Biochemist: The target is an AIG2-like gamma-glutamylcyclotransferase domain protein from a Euryarchaeota archaeon, and the starting design is a 64-residue minibinder.

Target: MDMTSSMPYFGYGSNLDEEDWIHFCAKRGFDSSGMVEIGVAFLVGYEMKFHYFSKGRNGGAADVVRSDSNSEVPGVLFNLNEEAWRAMDTKEGHPNYYQRKQVTVRTSEGDIDAITYTVVAEKIREDYQQPTSEYETLIRNGLLRRDLPTTALDQALL

Starting design: NRPYEFLRRYQFPGYDFTEAEQEFIREYVRQEFAELEAEGIELESDEEIEDVIQEVIAEYQADP

Predicted complex (target, then binder):
Amino acid sequence: MDMTSSMPYFGYGSNLDEEDWIHFCAKRGFDSSGMVEIGVAFLVGYEMKFHYFSKGRNGGAADVVRSDSNSEVPGVLFNLNEEAWRAMDTKEGHPNYYQRKQVTVRTSEGDIDAITYTVVAEKIREDYQQPTSEYETLIRNGLLRRDLPTTALDQALL
Amino acid sequence: NRPYEFLRRYQFPGYDFTEAEQEFIREYVRQEFAELEAEGIELESDEEIEDVIQEVIAEYQADP
Repeated sequence: MDMTSSMPYFGYGSNLDEEDWIHFCAKRGFDSSGMVEIGVAFLVGYEMKFHYFSKGRNGGAADVVRSDSNSEVPGVLFNLNEEAWRAMDTKEGHPNYYQRKQVTVRTSEGDIDAITYTVVAEKIREDYQQPTSEYETLIRNGLLRRDLPTTALDQALL
Repeated sequence: NRPYEFLRRYQFPGYDFTEAEQEFIREYVRQEFAELEAEGIELESDEEIEDVIQEVIAEYQADP
């Protein structure tokens, strides 16, 4: 089964930062060129949350959770080749920390089905897990350089 | 006492962690041992102890 090879990846967190992806791939022995940006998108009906403490980030790492129909999380669609999907699974700590989830995202050309990663239930904490300022900056700059709103990020940090 | 003694001697075989990284990982592993103790879970073999260490390392090496 290889549904993921036919669907784009939707990123909303650290993977909006190309240098973070390249650094991870180099450190872990993956070819970083297999991740190709398609365009911006919005995950409608979700909100961003920081409720998972990542040992790798030494702080809160981003998640998205179901919310009301007026909420949305901005992000980016990517095409990943087979190696990039394995690298992404490794980067996200799949399946023990993040799980793959099929979602529908809105683009200027209509709705597209995509795969994203969400924190597994057993790693969700009850309280806010503050990200490091460095981690927050990865997401914020990724959004800003694409002229995406920071509202969902700002709300998650309250 | 056995998990903490095992961890103190653990040499991170096959990894290229700096001394600072090793200390971060040891601290996270000690936290995991304490959480298991609080839940009443006892690690009864070196294999079980090393499994916990390996899981913490895997999480530490993720960059979500």

How does the binder sit?

Structural biologist: Every structure and effect here is a model's prediction, plausible but unverified. The binder's Y28, in helix 2, rests against target F53 and K55 and hydrogen-bonds to N58. From helix 3, V56 touches target K55, E59 engages Y52, K55 and Y97, and Q61 makes a backbone hydrogen bond with R28. In the terminal loop, D63 lies against target F24, R57 and K91, and P64 against S54, E92 and Y98.

Biochemist: What is the expected effect of E59P on binding?

Structural biologist: It is expected to diminish binding greatly. The glutamate hydrogen-bonds to target Y52, forms a salt bridge with K55 and leans on Y97. With proline, the model cannot place the binder reliably. Proline lacks both the charge and a backbone NH, so it probably disturbs helix 3 too.

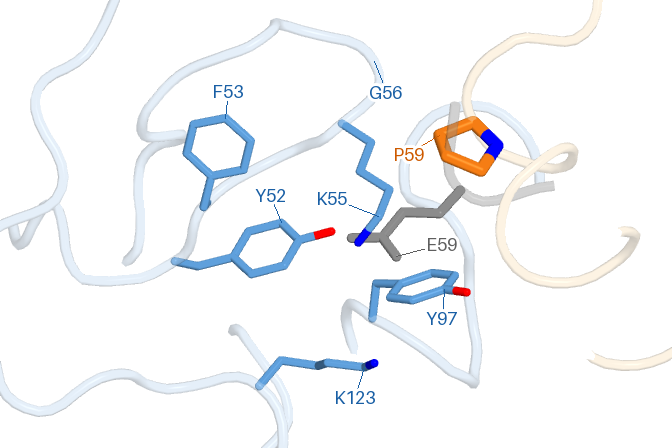
E59P laid onto the earlier pose near target Y52, K55 and Y97, with the old side chain gray, the new one orange and target residues blue. Each close-up shows one of several predicted models, with close polar atoms joined by dashes; a bond that most other predictions lack is treated as absent in the text.

Biochemist: Does P64K damage the interface?

Structural biologist: Yes, binding likely suffers badly. The terminal proline nestles against target S54, E92 and Y98, its backbone hydrogen-bonding to S14, R57 and Y135. Lysine yields no dependable pose, perhaps because a long, flexible chain cannot replace a compact ring.

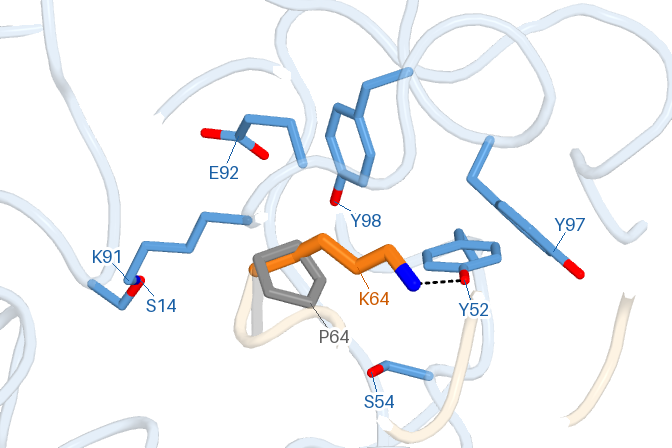
P64K beside target S14, S54, E92 and Y98.

Biochemist: Does E21D+E59A+D63E reduce binding?

Structural biologist: No, binding is predicted to hold. Binder position 21 stays clear of the target. A59 keeps only the contact with target Y97, while E63 retains the backbone bonds and pairs with K27, though near the like-charged D20. Binder E55 also gains a salt bridge to target K123, so gains may offset losses. The starting design remains the running best.

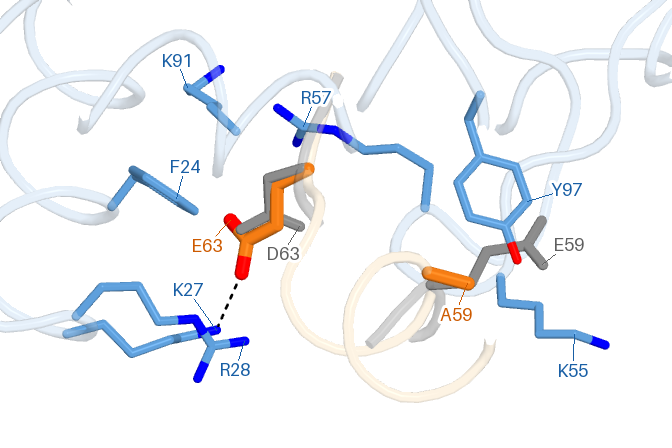
D63E and E59A with target F24, K27, K55, R57 and Y97.

Biochemist: Claim: the E21P candidate and the running best bind about equally. True or false?

Structural biologist: False; the candidate is predicted to bind worse. Neither residue holds a steady target contact, but binder Y28 loses target F53, K55 and N58, despite new contacts elsewhere. Proline may distort helix 2, which carries Y28.

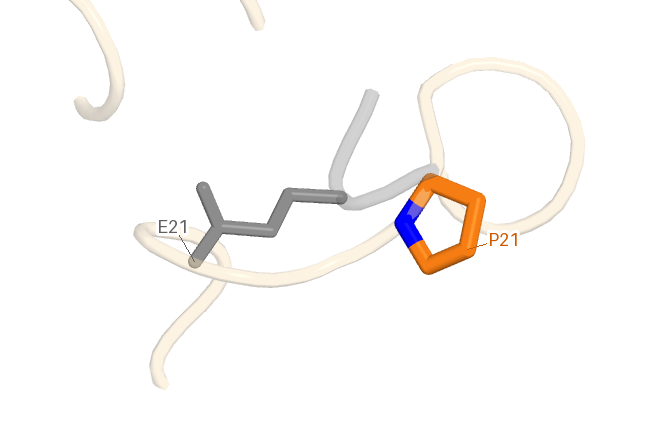
E21P, with the old binder laid onto the new pose and no target residue close enough to draw.

Biochemist: Is P64H expected to enhance or reduce affinity?

Structural biologist: It is expected to reduce it. Histidine adds hydrogen bonds to target Y52 and E92, but gives up proline's contacts with S54 and R57, and binder E59 loses its bond to Y52. Fit seems to matter more here than added polar bonds.

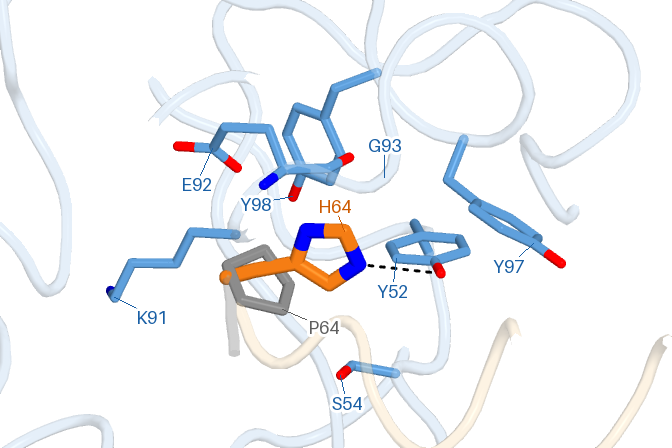
P64H among target Y52, S54, E92 and Y98.

Biochemist: Is the E55A candidate a poorer binder than the running best?

Structural biologist: Yes, poorer in the model. E55, in helix 3, only grazes target Y97, and alanine makes a backbone hydrogen bond with it. The contacts don't explain the decline, though losing an acid near target K123 could matter.

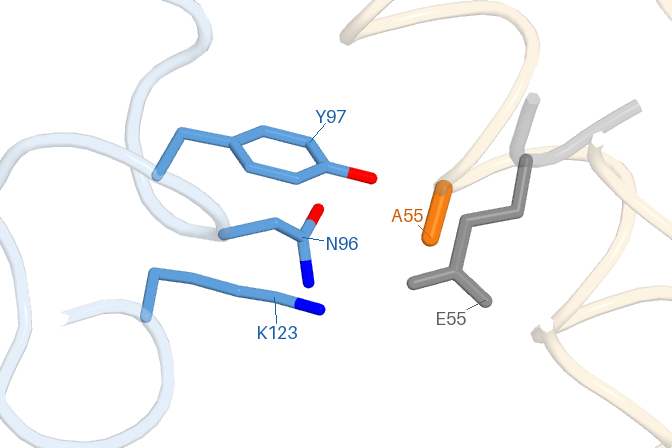
E55A near target N96, Y97 and K123.

Biochemist: What should E55D do to binding?

Structural biologist: It is expected to enhance binding. Aspartate forms a salt bridge with target K123, a hydrogen bond with N96 and a backbone bond with Y97. Binder A58 settles against target N96 and Y97, although Y28 and V56 lose contacts. The shorter acid may position its charge better. This becomes the running best.

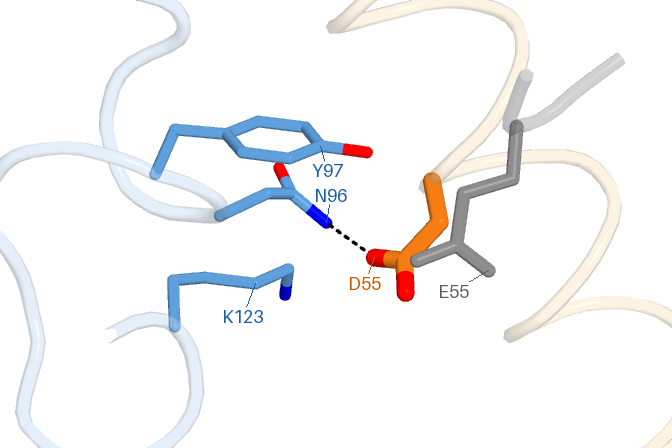
E55D with target N96, Y97 and K123.

Biochemist: Does E32Y+E59Q+Y60F harm the interface?

Structural biologist: Yes, binding likely suffers. Binder position 32 loses its faint touch on target K55, and Q59 trades the K55 salt bridge for a hydrogen bond to Y97. F60 keeps the tyrosine's backbone bond with target R28. Lost charge pairing is a plausible cause, but no single edit can be blamed.

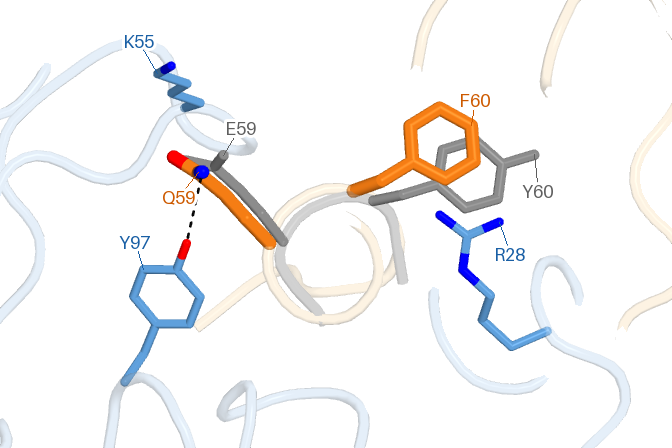
E59Q and Y60F near target R28, K55 and Y97.

Biochemist: Does Y60I weaken binding?

Structural biologist: Yes, it is predicted to. The backbone bond with target R28 goes, and isoleucine merely brushes R28, K55 and G56. Binder D55 also loses its salt bridge to target K123. A beta-branched residue may shift how helix 3 sits.

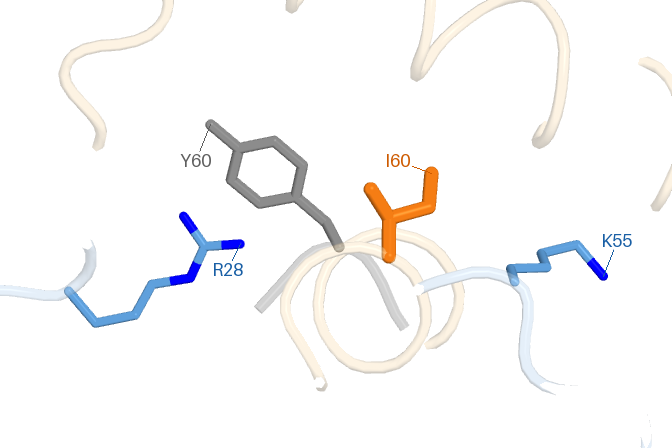
Y60I beside target R28 and K55.

Biochemist: True or false: E32V+E59K+D63N binds about as well as the running best?

Structural biologist: False; it is predicted to bind far worse, with no trustworthy pose. E32 has little contact to lose, but E59 pairs with target K55, and D63 now pairs with K27 and R57. Removing acids and putting a lysine beside K55 could repel this basic surface, though the edits aren't separated.

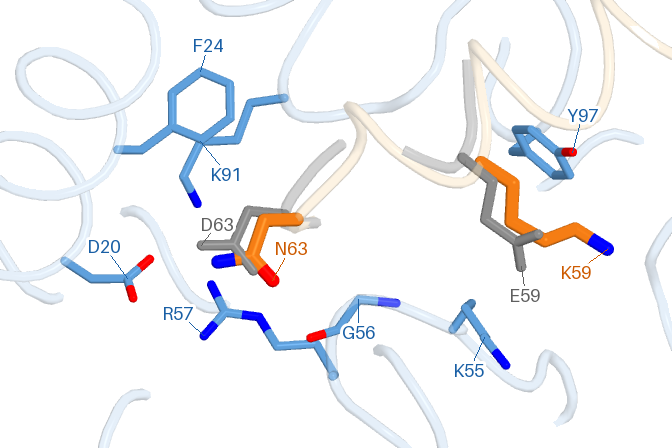
D63N and E59K with target F24, K55, R57 and Y97.

Biochemist: Should P64M raise or lower affinity?

Structural biologist: It is expected to lower it sharply. Proline sits against target Y98 with backbone bonds to S14 and R57, whereas methionine leaves the placement uncertain. Hydrophobicity apparently cannot substitute for the ring's shape and rigidity.

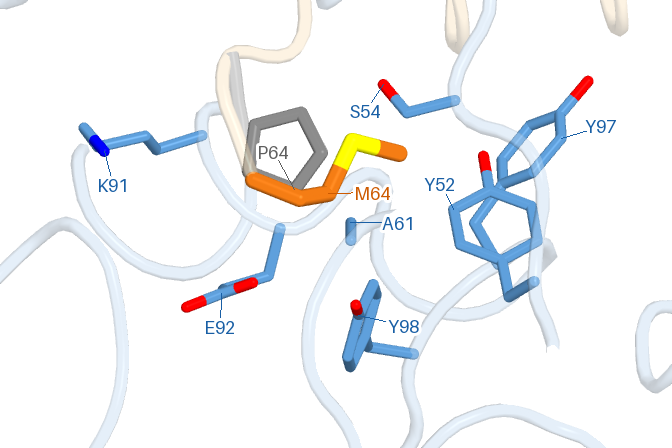
P64M near target S54, A61, E92 and Y98.

Biochemist: Does D55S+Y60V+Q61N make a poorer binder?

Structural biologist: Yes, a poorer one by prediction. S55 hydrogen-bonds to target Y97 but lacks the aspartate's links to N96 and K123. V60 loses the backbone bond with target R28, while N61 adds a hydrogen bond to R28 and leaves T90. The result echoes the earlier losses at 55 and 60 without isolating either.

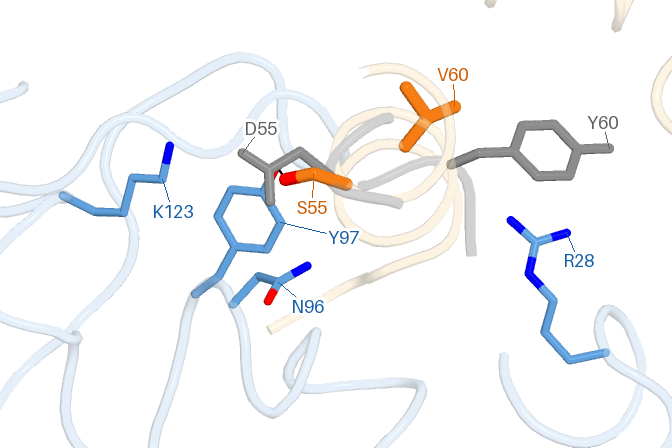
D55S and Y60V with target R28, N96, Y97 and K123.

Biochemist: What effect is expected from F6R+Y28F+D63F?

Structural biologist: Enhanced binding is expected. Position 6, in helix 1, stays off the target. Y28 has no steady contact in the running best, whereas F28 lies against target F53 and K55. F63 gives up salt bridges to target K27 and R57 but keeps the backbone bonds, escapes the like charge of D20, and rests against F24, G56, R57 and K91. Binder E21 now pairs with target K27, while D55 loses N96 and K123. Nonpolar packing may explain the gain, though the credit can't be divided. All three edits join the running best.

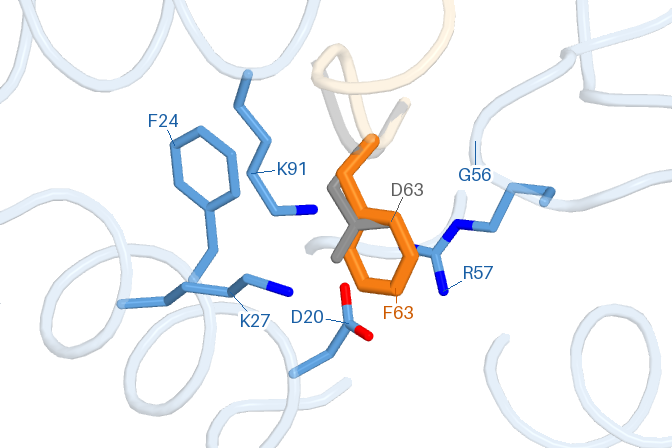
D63F among target D20, F24, K27, G56, R57 and K91.

Biochemist: Is E21V+Y60R+P64V damaging to the interface?

Structural biologist: Yes, binding likely suffers severely, and no reliable pose emerges. The edits remove E21's salt bridge to target K27, Y60's packing against K55 and G56, and the proline seated by S54, A61 and Y98. Given the earlier edits at 64, valine is a suspect, but so is an arginine beside target K55.

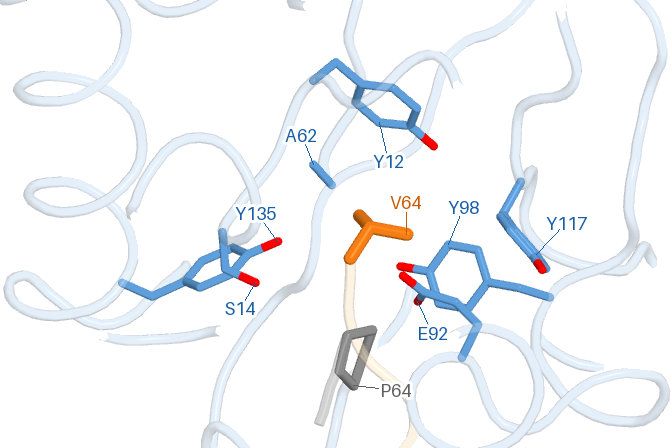
P64V near target S14, E92, Y98 and Y135.

Biochemist: Does the binder edit F24Q reduce binding?

Structural biologist: No, it is predicted to increase it. Both side chains, in helix 2, only skim target N58, so the contacts offer no explanation. A polar residue may simply suit this edge better. F24Q is carried forward.

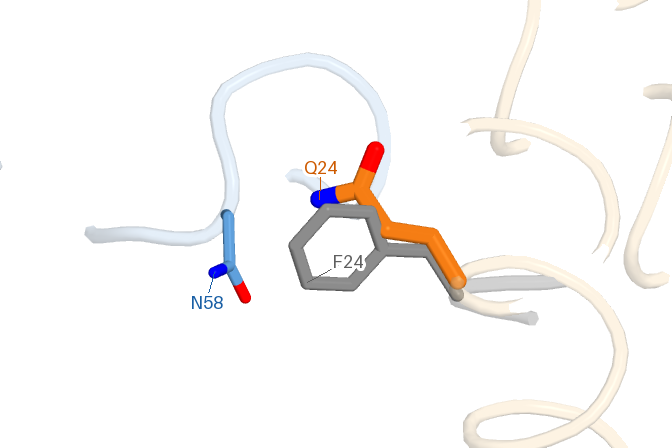
Binder F24Q beside target N58.

Biochemist: Claim: the E21D candidate and the running best bind about equally. Is that so?

Structural biologist: True, about equally in the model. The shorter acid loses the salt bridge to target K27, while binder Q24 and F28 gain contacts with N58. The bridge looks dispensable or compensated. The running best keeps E21.

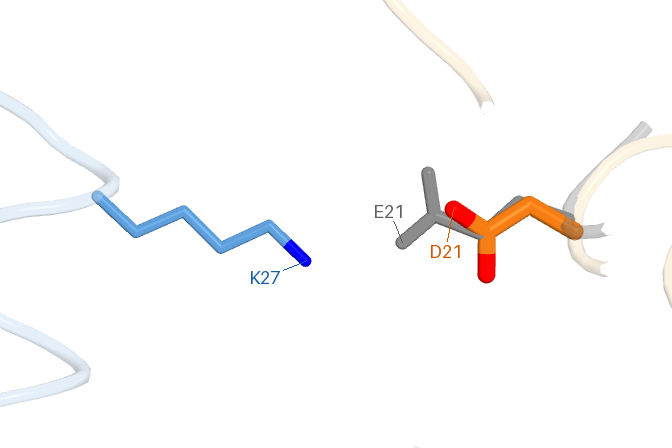
E21D near target K27.

Biochemist: Is A58L expected to enhance or reduce affinity?

Structural biologist: It is expected to do neither. In helix 3, alanine scarcely reaches target Y97, and leucine rests against it. There seems to be room for bulk but little reward, so A58 stays.

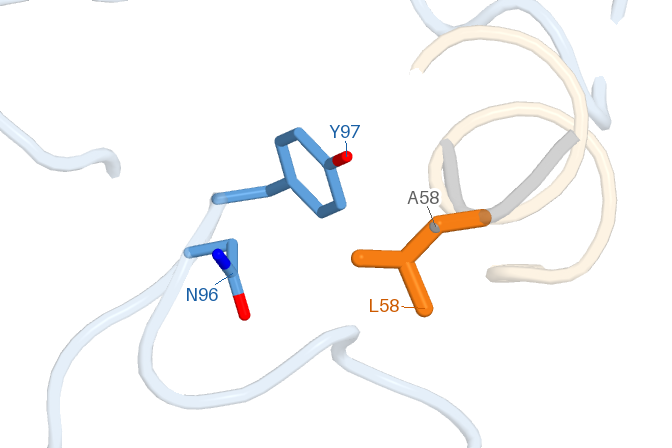
A58L beside target N96 and Y97.

Biochemist: Which design is best overall?

Structural biologist: The one carrying F6R+F24Q+Y28F+E55D+D63F. It has a confidently modelled interface and is predicted to bind far better than the start.

Final design: NRPYERLRRYQFPGYDFTEAEQEQIREFVRQEFAELEAEGIELESDEEIEDVIQDVIAEYQAFP

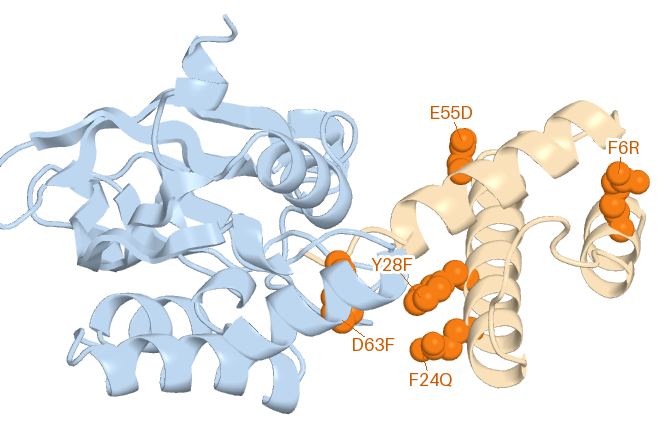
The final complex, with the target pale blue, the binder pale orange and side chains that differ from the start as orange spheres.

Biochemist: What does this target want from a binder?

Structural biologist: The predictions favor an interface carried by helix 3 and the terminal loop, with support from helix 2. They favor proline at 64, against target S54, A61 and Y98, with backbone bonds to S14, R57 and Y135. Phenylalanine fits at 63, by target F24, R57 and K91, and at 28, by F53 and K55, although those edits only appear together.

Along helix 3, they favor aspartate at 55 and V56 and Y60 against target K55. Glutamate at 59 suits target Y52, K55 and K123, though alanine is tolerated alongside other edits. At the edge, glutamine is preferred to phenylalanine at binder position 24, while 58 accepts alanine or leucine.

They disfavor replacing P64, putting proline at 21 or 59, and, less certainly, placing beta-branched residues at 60 or positive charges near target K55.